Shaping a nanobody against a putative transcriptional regulator from Bacteroides thetaiotaomicron

The surface this nanobody covers is made of several helices and the loops between them. Nonpolar side chains and exposed backbone lie near its middle, with charged residues toward the edges. The target is a putative transcriptional regulator from Bacteroides thetaiotaomicron, possibly a single domain of it. All structures here are modeled, so every effect on binding is a prediction rather than a measurement.

Target sequence: MKDSTLQKLIDDLQQAVHTFFCTIDTGYVYPDEISGINHDIYSQINKLYDRQEEVMTTDQEAALCLALLMGYSVSMYANPEDEEKRKSVLVHSHRVLNSLPSSSLKHQLQDQLLKME

Starting nanobody: QVQLQESGGGLVQAGGSLRLSCAASGRTSSIFAIGWFRQAPGKEREFVATVYVPGDATVYADFVKGRFTLSRDNAKNMVYLQMNSLKPEDTAVYYCGAKAVIREEGLTYGRQYWGQGTQVTVSS

Predicted starting complex, target first:
């Protein structure tokens, strides 16, 4: 089976985080549903993180940073190595923000970054 | 803000049992998951068990399944880890960790909180 494209990994992680919050809000949650989504988010974080050198544009780089920050904000799997990765993404996010023109993506990344610092 | 305080650590012989407690206080209604992690000397911190508040689902790391039981007292914002059949390799500092949903100015995100840790030592 082919590996997913970098853009698909970015989009999937953002969607998984949105799904996680929506699932929490429903009030009728099967036991394995929320835990399965959280574990899947952790897996997606690591896949995307390992492929971050594949970014092709500054916009994609910003979207990658945003997706990773969103994932780290909800993942219950917070081992020390994950903290080092999270801090690296914070630094990366600050760097990419400096080169972004005003846009919805820039504002989203700024907002997410501010809440996680 | 959420504050977490662990208790119940100590010294026990192999094959013995301990019960760890975690008391959550502050903005506890926003907590969506609360659980336990551990860190042995010279090793990385690792996931042990968590309970997800919606649905009350419990997840265990493979290495502790069957020996540890996580339970929650909702009325008191308490989470317990019953550790049975303890082995010397279970020796570690055990941390309570929680994630909470924060909703601010149109942004929804999770925030991590940690307790101070409690030492568990299992002698052979």
């Amino acid at each position: 089976m082919k590996d997913s494209t970098l853009q698909k990994l970015i989009d999937d992680l953002q969607q998984a985080v949105h799904t996680f919050f929506c699932t929490i809000d429903t009030g009728y949650v099967y036991p394995d549903e929320i835990s399965g989504i959280n574990h899947d988010i952790y897996s997606q974080i690591n896949k995307l993180y390992d492929r971050q050198e594949e970014v092709m544009t500054t916009d994609q780089e910003a979207a990658l940073c945003l997706a990773l920050l969103m994932g780290y904000s909800v993942s219950m799997y917070a081992n020390p190595e994950d903290e080092e990765k999270r801090k690296s993404v914070l630094v990366h996010s600050h760097r990419v923000l400096n080169s972004l023109p005003s846009s919805s993506l820039k504002h989203q990344l700024q907002d997410q970054l501010l809440k996680m610092e | 803000q959420v504050q977490l305080q662990e208790s119940g650590g100590g010294l026990v012989q192999a094959g013995g049992s301990l019960r760890l407690s975690c008391a959550a206080s502050g903005r506890t209604s926003s907590i969506f998951a609360i659980g336990w992690f551990r860190q042995a000397p010279g090793k990385e911190r690792e996931f042990v068990a968590t309970v997800y508040v919606p649905g009350d689902a419990t997840v265990y790391a493979d290495f502790v399944k069957g020996r540890f039981t996580l339970s929650r007292d909702n009325a008191k914002n308490m989470v317990y880890l019953q550790m049975n059949s303890l082995k010397p390799e279970d020796t570690a500092v055990y941390y309570c960790g929680a994630k909470a949903v924060i909703r601010e100015e149109g942004l929804t995100y999770g925030r991590q909180y940690w307790g101070q840790g409690t030492q568990v030592t299992v002698s052979s």

Residues are numbered sequentially along each chain, not by an antibody scheme. At the outset, the binder's CDR1 meets target F20, I24, V74 and M76, while CDR2 lies against V29, I34, S35 and N38. CDR3 reaches from the target's Y72 to M76 stretch across F21 to D25, D111 and K115, and the framework touches M76, Y77 and P80. Each step mutates the current lead, initially this starting design, and is judged against it.

The first step is G55->A in CDR2, where the glycine grazes target V29 and P31. The mutation appears to impair predicted binding severely and is dropped. The variant cannot be placed reliably on the target. Glycine may allow a backbone turn, or a close approach, that even a methyl group disturbs.

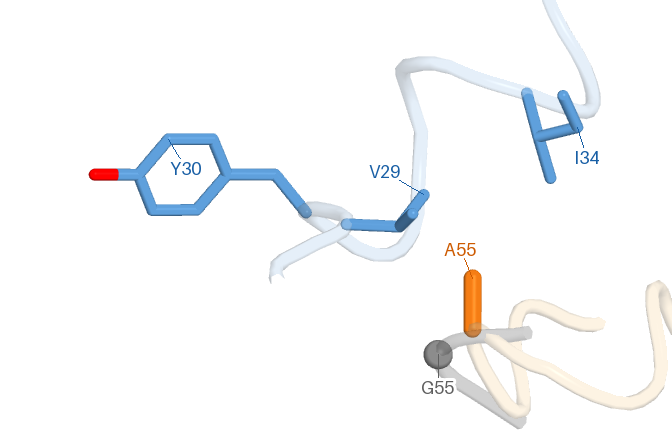
G55->A laid onto the earlier design's pose near target V29, Y30 and I34, with the old residue gray, the new one orange and the target's residues blue. Only one of the repeated predictions is pictured each time, with dashes for its possible hydrogen bonds; the discussion ignores those that don't recur across predictions.

Next comes G110->L in CDR3, at a glycine whose backbone hydrogen-bonds to target S73. Should it be adopted, the target is predicted to be held far more weakly, so glycine stays. No dependable binding geometry emerges, perhaps because a side chain here keeps the backbone from reaching S73.

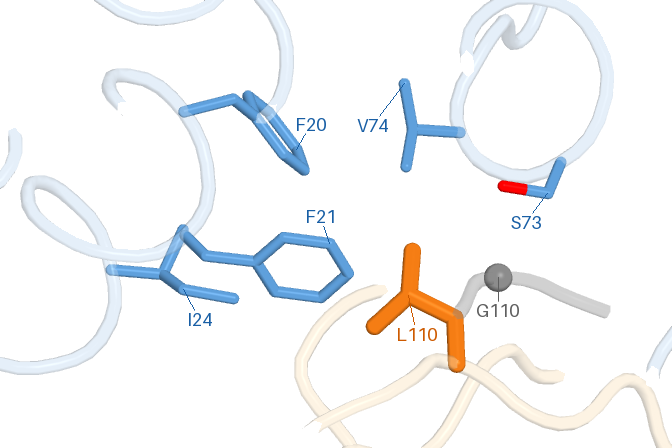
G110->L with target F20, F21, I24, S73 and V74.

The neighboring mutation R111->E reverses the charge of a binder residue that brushes target S73 and K115. The variant is a better predicted binder and becomes the current lead. The glutamate keeps only a faint contact with S73, and binder K99 loses its hydrogen bond to the S75 backbone. With no new salt bridge, the gain may come from removing a positive charge near K115.

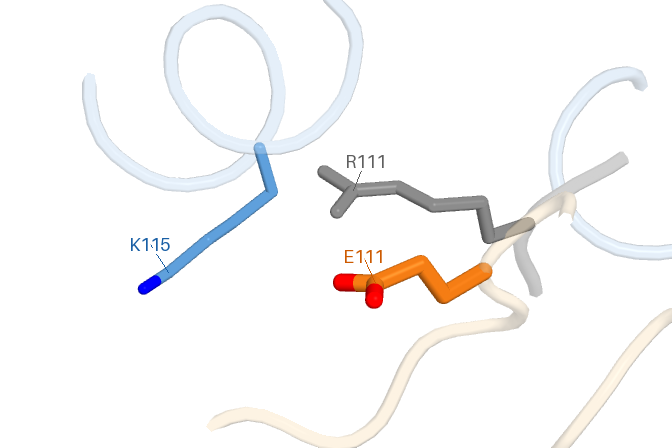
R111->E beside target K115.

G110->N puts a small polar side chain on the binder position that hydrogen-bonds to target S73. After this mutation, the binder is expected to bind far more loosely, and the variant is set aside. The modeled placement is again uncertain. Asparagine can often adopt glycine's unusual backbone angles, so lack of room is a plausible cause.

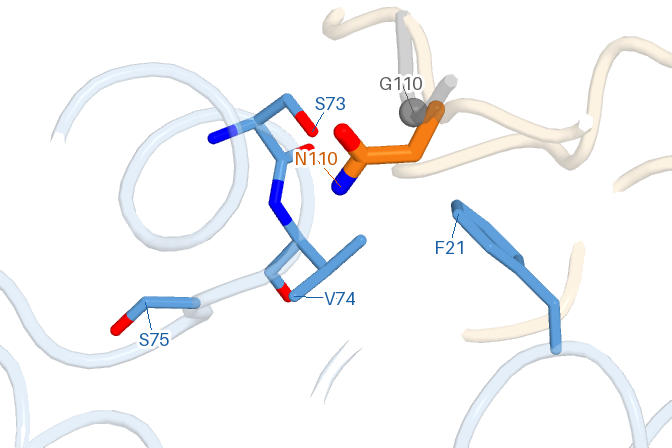
G110->N laid onto the earlier design's pose near target F21, S73, V74 and S75.

G110->P replaces the same glycine, bonded to target S73, with a rigid ring. Predicted affinity falls steeply, and the current lead stands. No trustworthy complex results. Besides adding bulk, proline restricts the backbone and removes its amide hydrogen, any of which could disrupt the approach to S73.

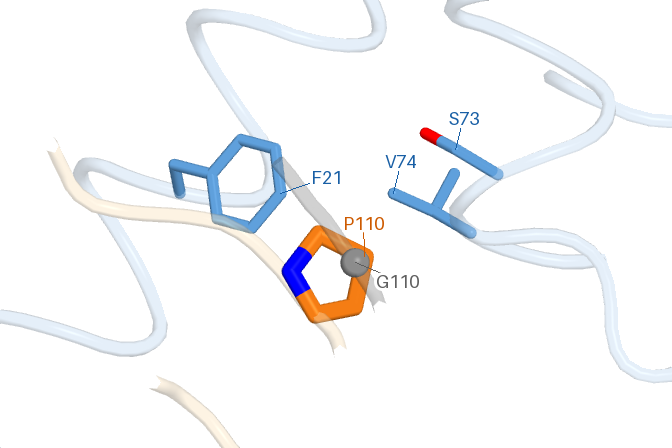
G110->P with target F21, S73 and V74.

In CDR1, A33->G removes a methyl group that rests against target M76. The mutation appears to improve modeled binding and joins R111->E in the current lead. The glycine hardly reaches M76, but binder F32 now contacts it, and K99 regains its bond to the S75 backbone. Binder F37 loses contact with M76, and V101 with I24. The freed space seems to let the target's loop settle differently against the binder.

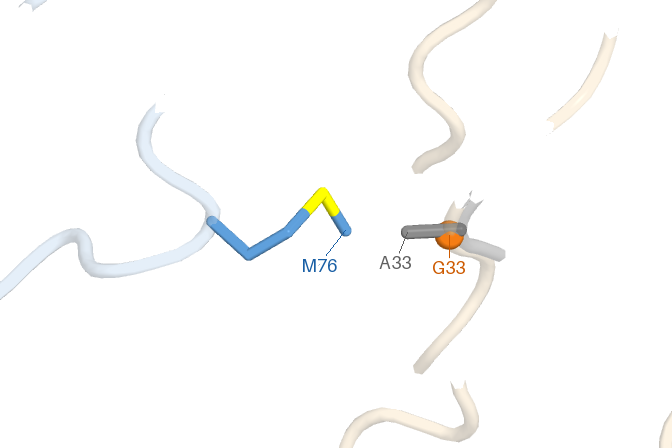
A33->G beside target M76.

Y52->M changes a CDR2 tyrosine that lies against target I34, S35, N38 and M76 and hydrogen-bonds to N38. Were it adopted, the target would be held more weakly in the model, so tyrosine remains. Methionine keeps the packing and adds F20, while binder E44 gains a salt bridge to K87. However, the bond to N38 disappears, as does that between binder G110 and S73. This partly polar patch probably suits a ring bearing a hydroxyl.

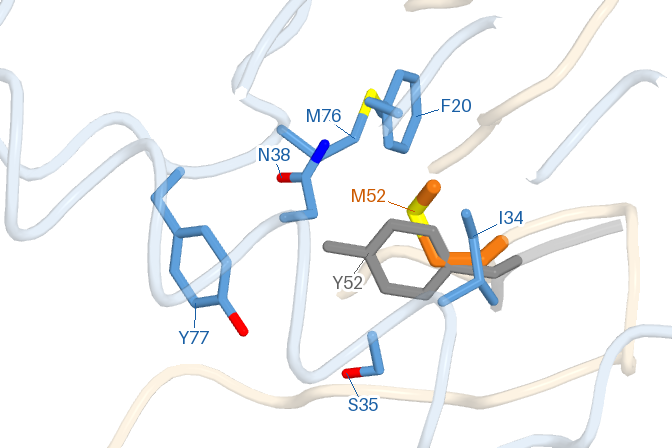
Y52->M among target F20, I34, S35, N38, M76 and Y77.

L107->I alters the branching of a CDR3 leucine resting on target D111 and K115. The variant is predicted to bind about as well as the current lead and is not carried forward. Isoleucine contacts D111 but not K115, so a similar size and nonpolar character may be enough here.

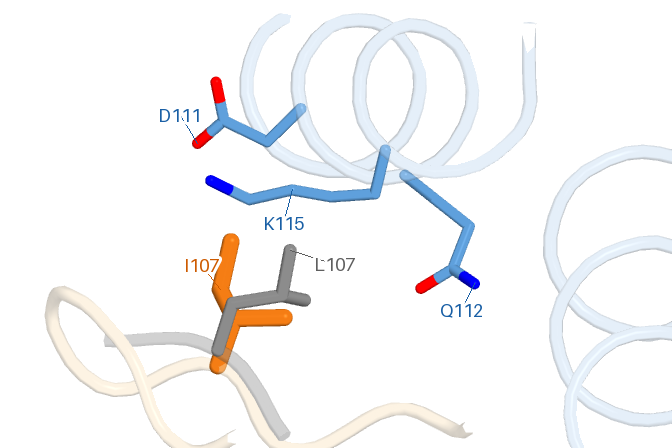
L107->I near target D111, Q112 and K115.

F32->H replaces the CDR1 phenylalanine nestled among target F20, I24, V74 and M76. With histidine, the binder is predicted to bind much more loosely, and the mutation is discarded. Contact with V74 goes, and in CDR3, L107 leaves D111 and G110 loses its bond to S73. A smaller, polar ring is probably a poor match for this hydrophobic cluster.

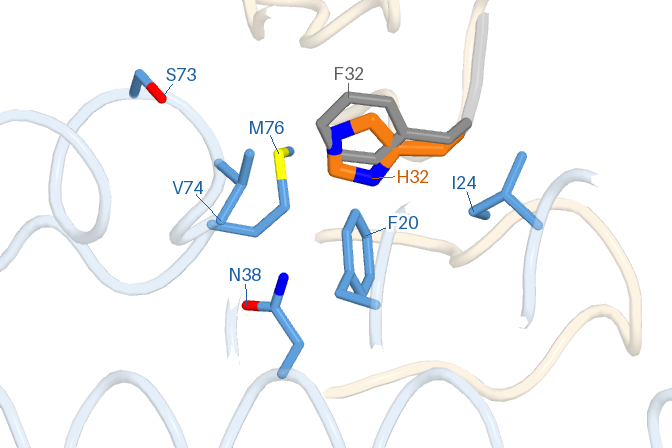
F32->H with target F20, I24, N38, S73, V74 and M76.

L107->W brings a large aromatic group to the binder position that touches target D111 and K115. Computed affinity falls, and leucine is retained. Tryptophan contacts K115 but loses D111, which suggests that its broad ring fits this helix surface less well than a compact side chain.

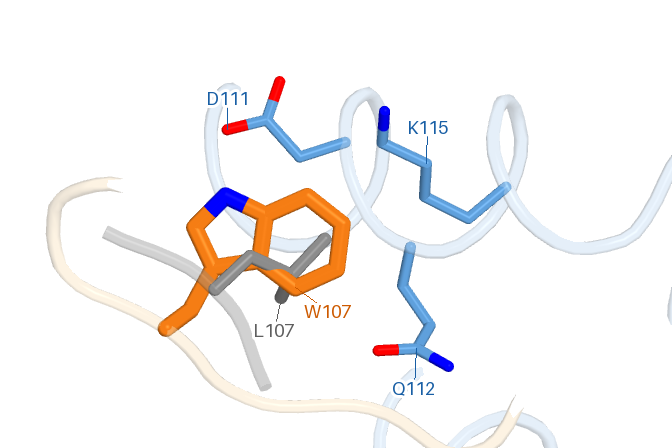
L107->W near target D111, Q112 and K115.

L107->D places a negative charge at the same site against target D111 and K115. It appears to weaken predicted binding greatly and is not kept. The aspartate forms a salt bridge with K115, and binder E44 forms one with K87, but binder E104 loses its own to K115 and G110 its bond to S73. The new pair at K115 thus seems merely to displace an existing one, while sacrificing packing and putting like charge near D111.

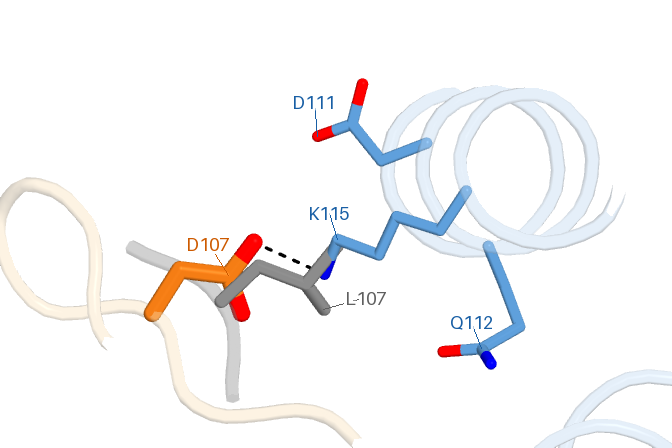
L107->D near target D111, Q112 and K115.

F32->M substitutes a flexible nonpolar chain for the binder ring that contacts target F20, I24, V74 and M76. If it is adopted, the expected hold on the target is far weaker, so the current lead is unchanged. Methionine misses M76, and binder G110 loses its bond to S73, although A57 gains contact with P31. Taken with the histidine result, this suggests that the site needs phenylalanine's shape as well as its hydrophobicity.

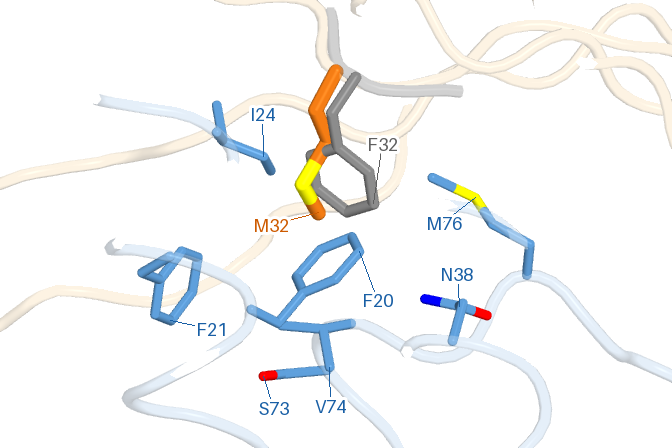
F32->M with target F20, F21, I24, N38, S73, V74 and M76.

G110->Q adds a long polar side chain where the binder backbone bonds to target S73. The variant is a far worse predicted binder than the current lead and is rejected. Its position on the target is unresolved. Since leucine, asparagine and proline behave alike, the position probably needs glycine's small size or backbone freedom.

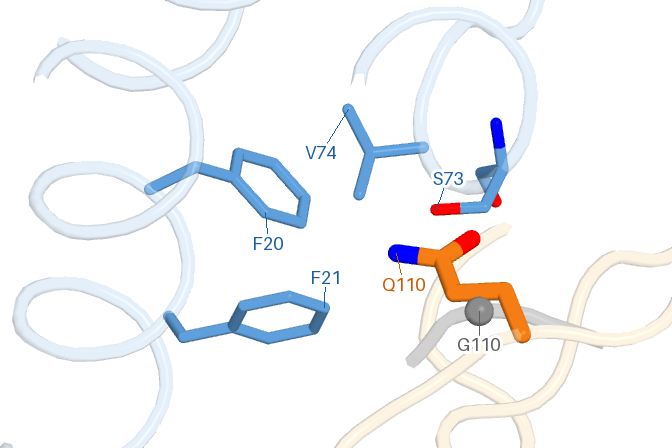
G110->Q with target F20, F21, S73 and V74.

L107->Y exchanges the binder leucine lying on target D111 and K115 for a ring with a hydroxyl. After this mutation, the binder is predicted to bind more loosely, and leucine stays. Tyrosine only skims both residues. As with tryptophan, greater size does not seem to yield a closer fit.

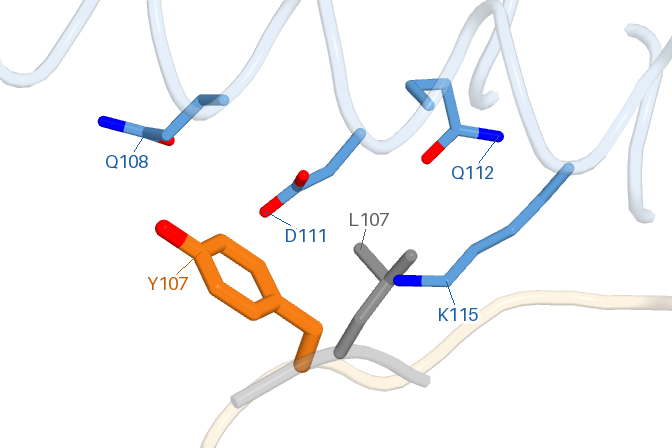
L107->Y near target Q108, D111, Q112 and K115.

I34->V shortens the binder's own I34, a CDR1 residue in marginal contact with target M76. Predicted affinity stays about level, and the mutation is not taken up. Valine's contact is just as marginal, consistent with a position that contributes little directly.

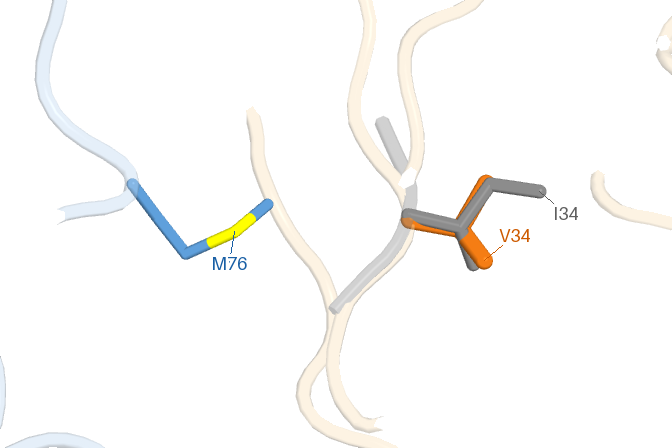
Binder mutation I34->V near target M76.

T50->I removes the hydroxyl from a CDR2 residue that sits against target M76 and enlarges its side chain. This appears to have little effect on computed binding, so the current lead keeps threonine. Isoleucine also contacts M76, suggesting that either beta-branched residue serves and extra hydrophobicity adds little.

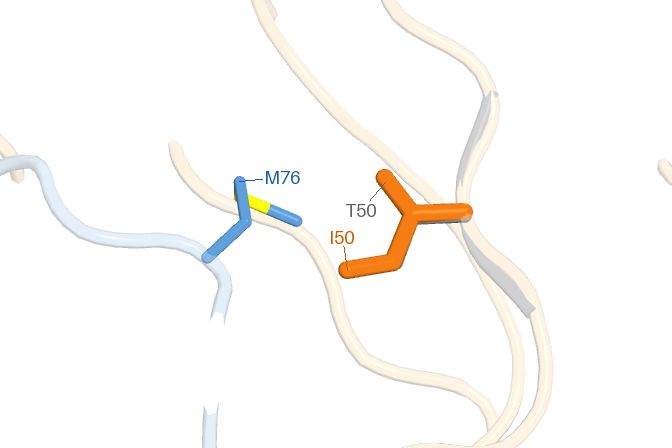
T50->I beside target M76.

G55->V puts a branched side chain on the CDR2 glycine, which in the current lead grazes only target V29. Should it be adopted, the target is expected to be held far more weakly, and glycine is kept. Valine does contact V29 and P31, and binder A57 reaches P31, but binder F32 loses M76. The added contacts do not explain the decline. Given the alanine result, a side chain here may distort the loop.

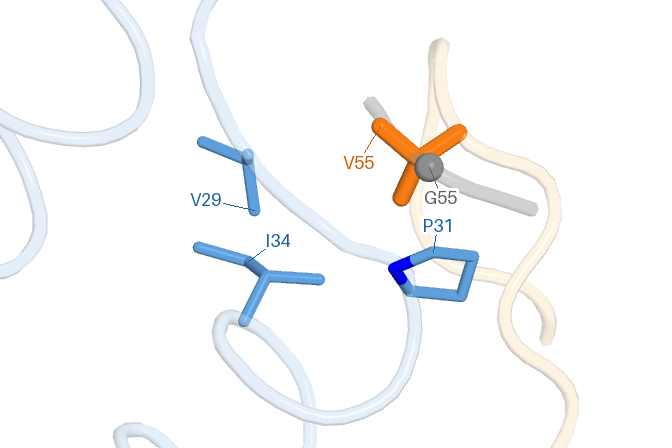
G55->V with target V29, P31 and I34.

K99->L replaces a CDR3 lysine that hydrogen-bonds to the backbone of target Y72, S73 and S75 and lies along S73 through M76. The variant is predicted to be a far worse binder than the current lead and is dropped. The model gives it no credible placement. Leucine is shorter and has no amino group, so it probably leaves the target's backbone carbonyls without a partner.

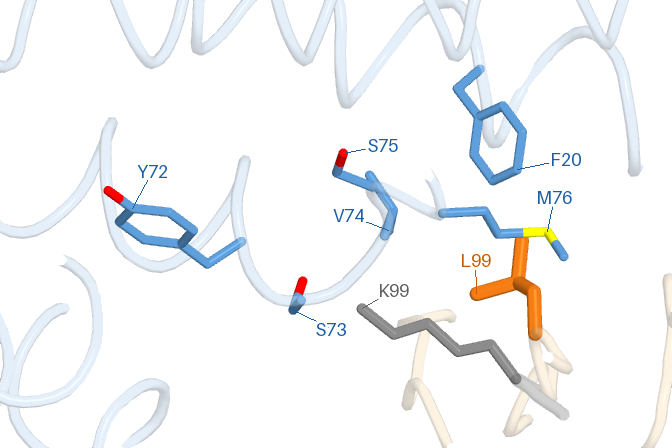
K99->L with target F20, Y72, S73, V74, S75 and M76.

The best design overall carries R111->E and A33->G. It is predicted to bind far better than the starting nanobody, and its interface is modeled with confidence.

Final nanobody: QVQLQESGGGLVQAGGSLRLSCAASGRTSSIFGIGWFRQAPGKEREFVATVYVPGDATVYADFVKGRFTLSRDNAKNMVYLQMNSLKPEDTAVYYCGAKAVIREEGLTYGEQYWGQGTQVTVSS

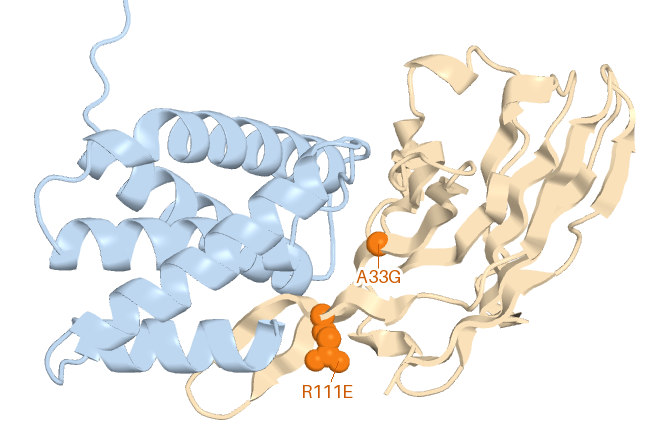
The whole final complex, with the target pale blue, the binder pale orange and the positions of A33->G and R111->E marked by orange spheres.

For this target, the predictions favor an interface centered on the Y72 to M76 stretch and the adjoining F20 and I24. On the binder, that means lysine at 99 to bond to the exposed backbone, glycine at 110 to approach S73, and phenylalanine at 32 to fill the hydrophobic cluster. Glycine is preferred to alanine at 33, beside M76. CDR2 does best with tyrosine at 52, bonded to target N38, and glycine at 55, while threonine or isoleucine serves at 50. Binder position 34 accepts isoleucine or valine.

Near target D111 and K115, the predictions favor leucine or isoleucine at binder position 107 and glutamate over arginine at 111. Binder R103 and E104 form modeled salt bridges to target D25 and K115, though neither is tested by mutation. The changes to avoid are side chains at 55 or 110, aromatic rings or aspartate at 107, and replacements that give up the ring at 32 or the hydrogen bonds at 52 and 99. An added contact or salt bridge does not by itself improve predicted binding, particularly when existing contacts are lost along the way.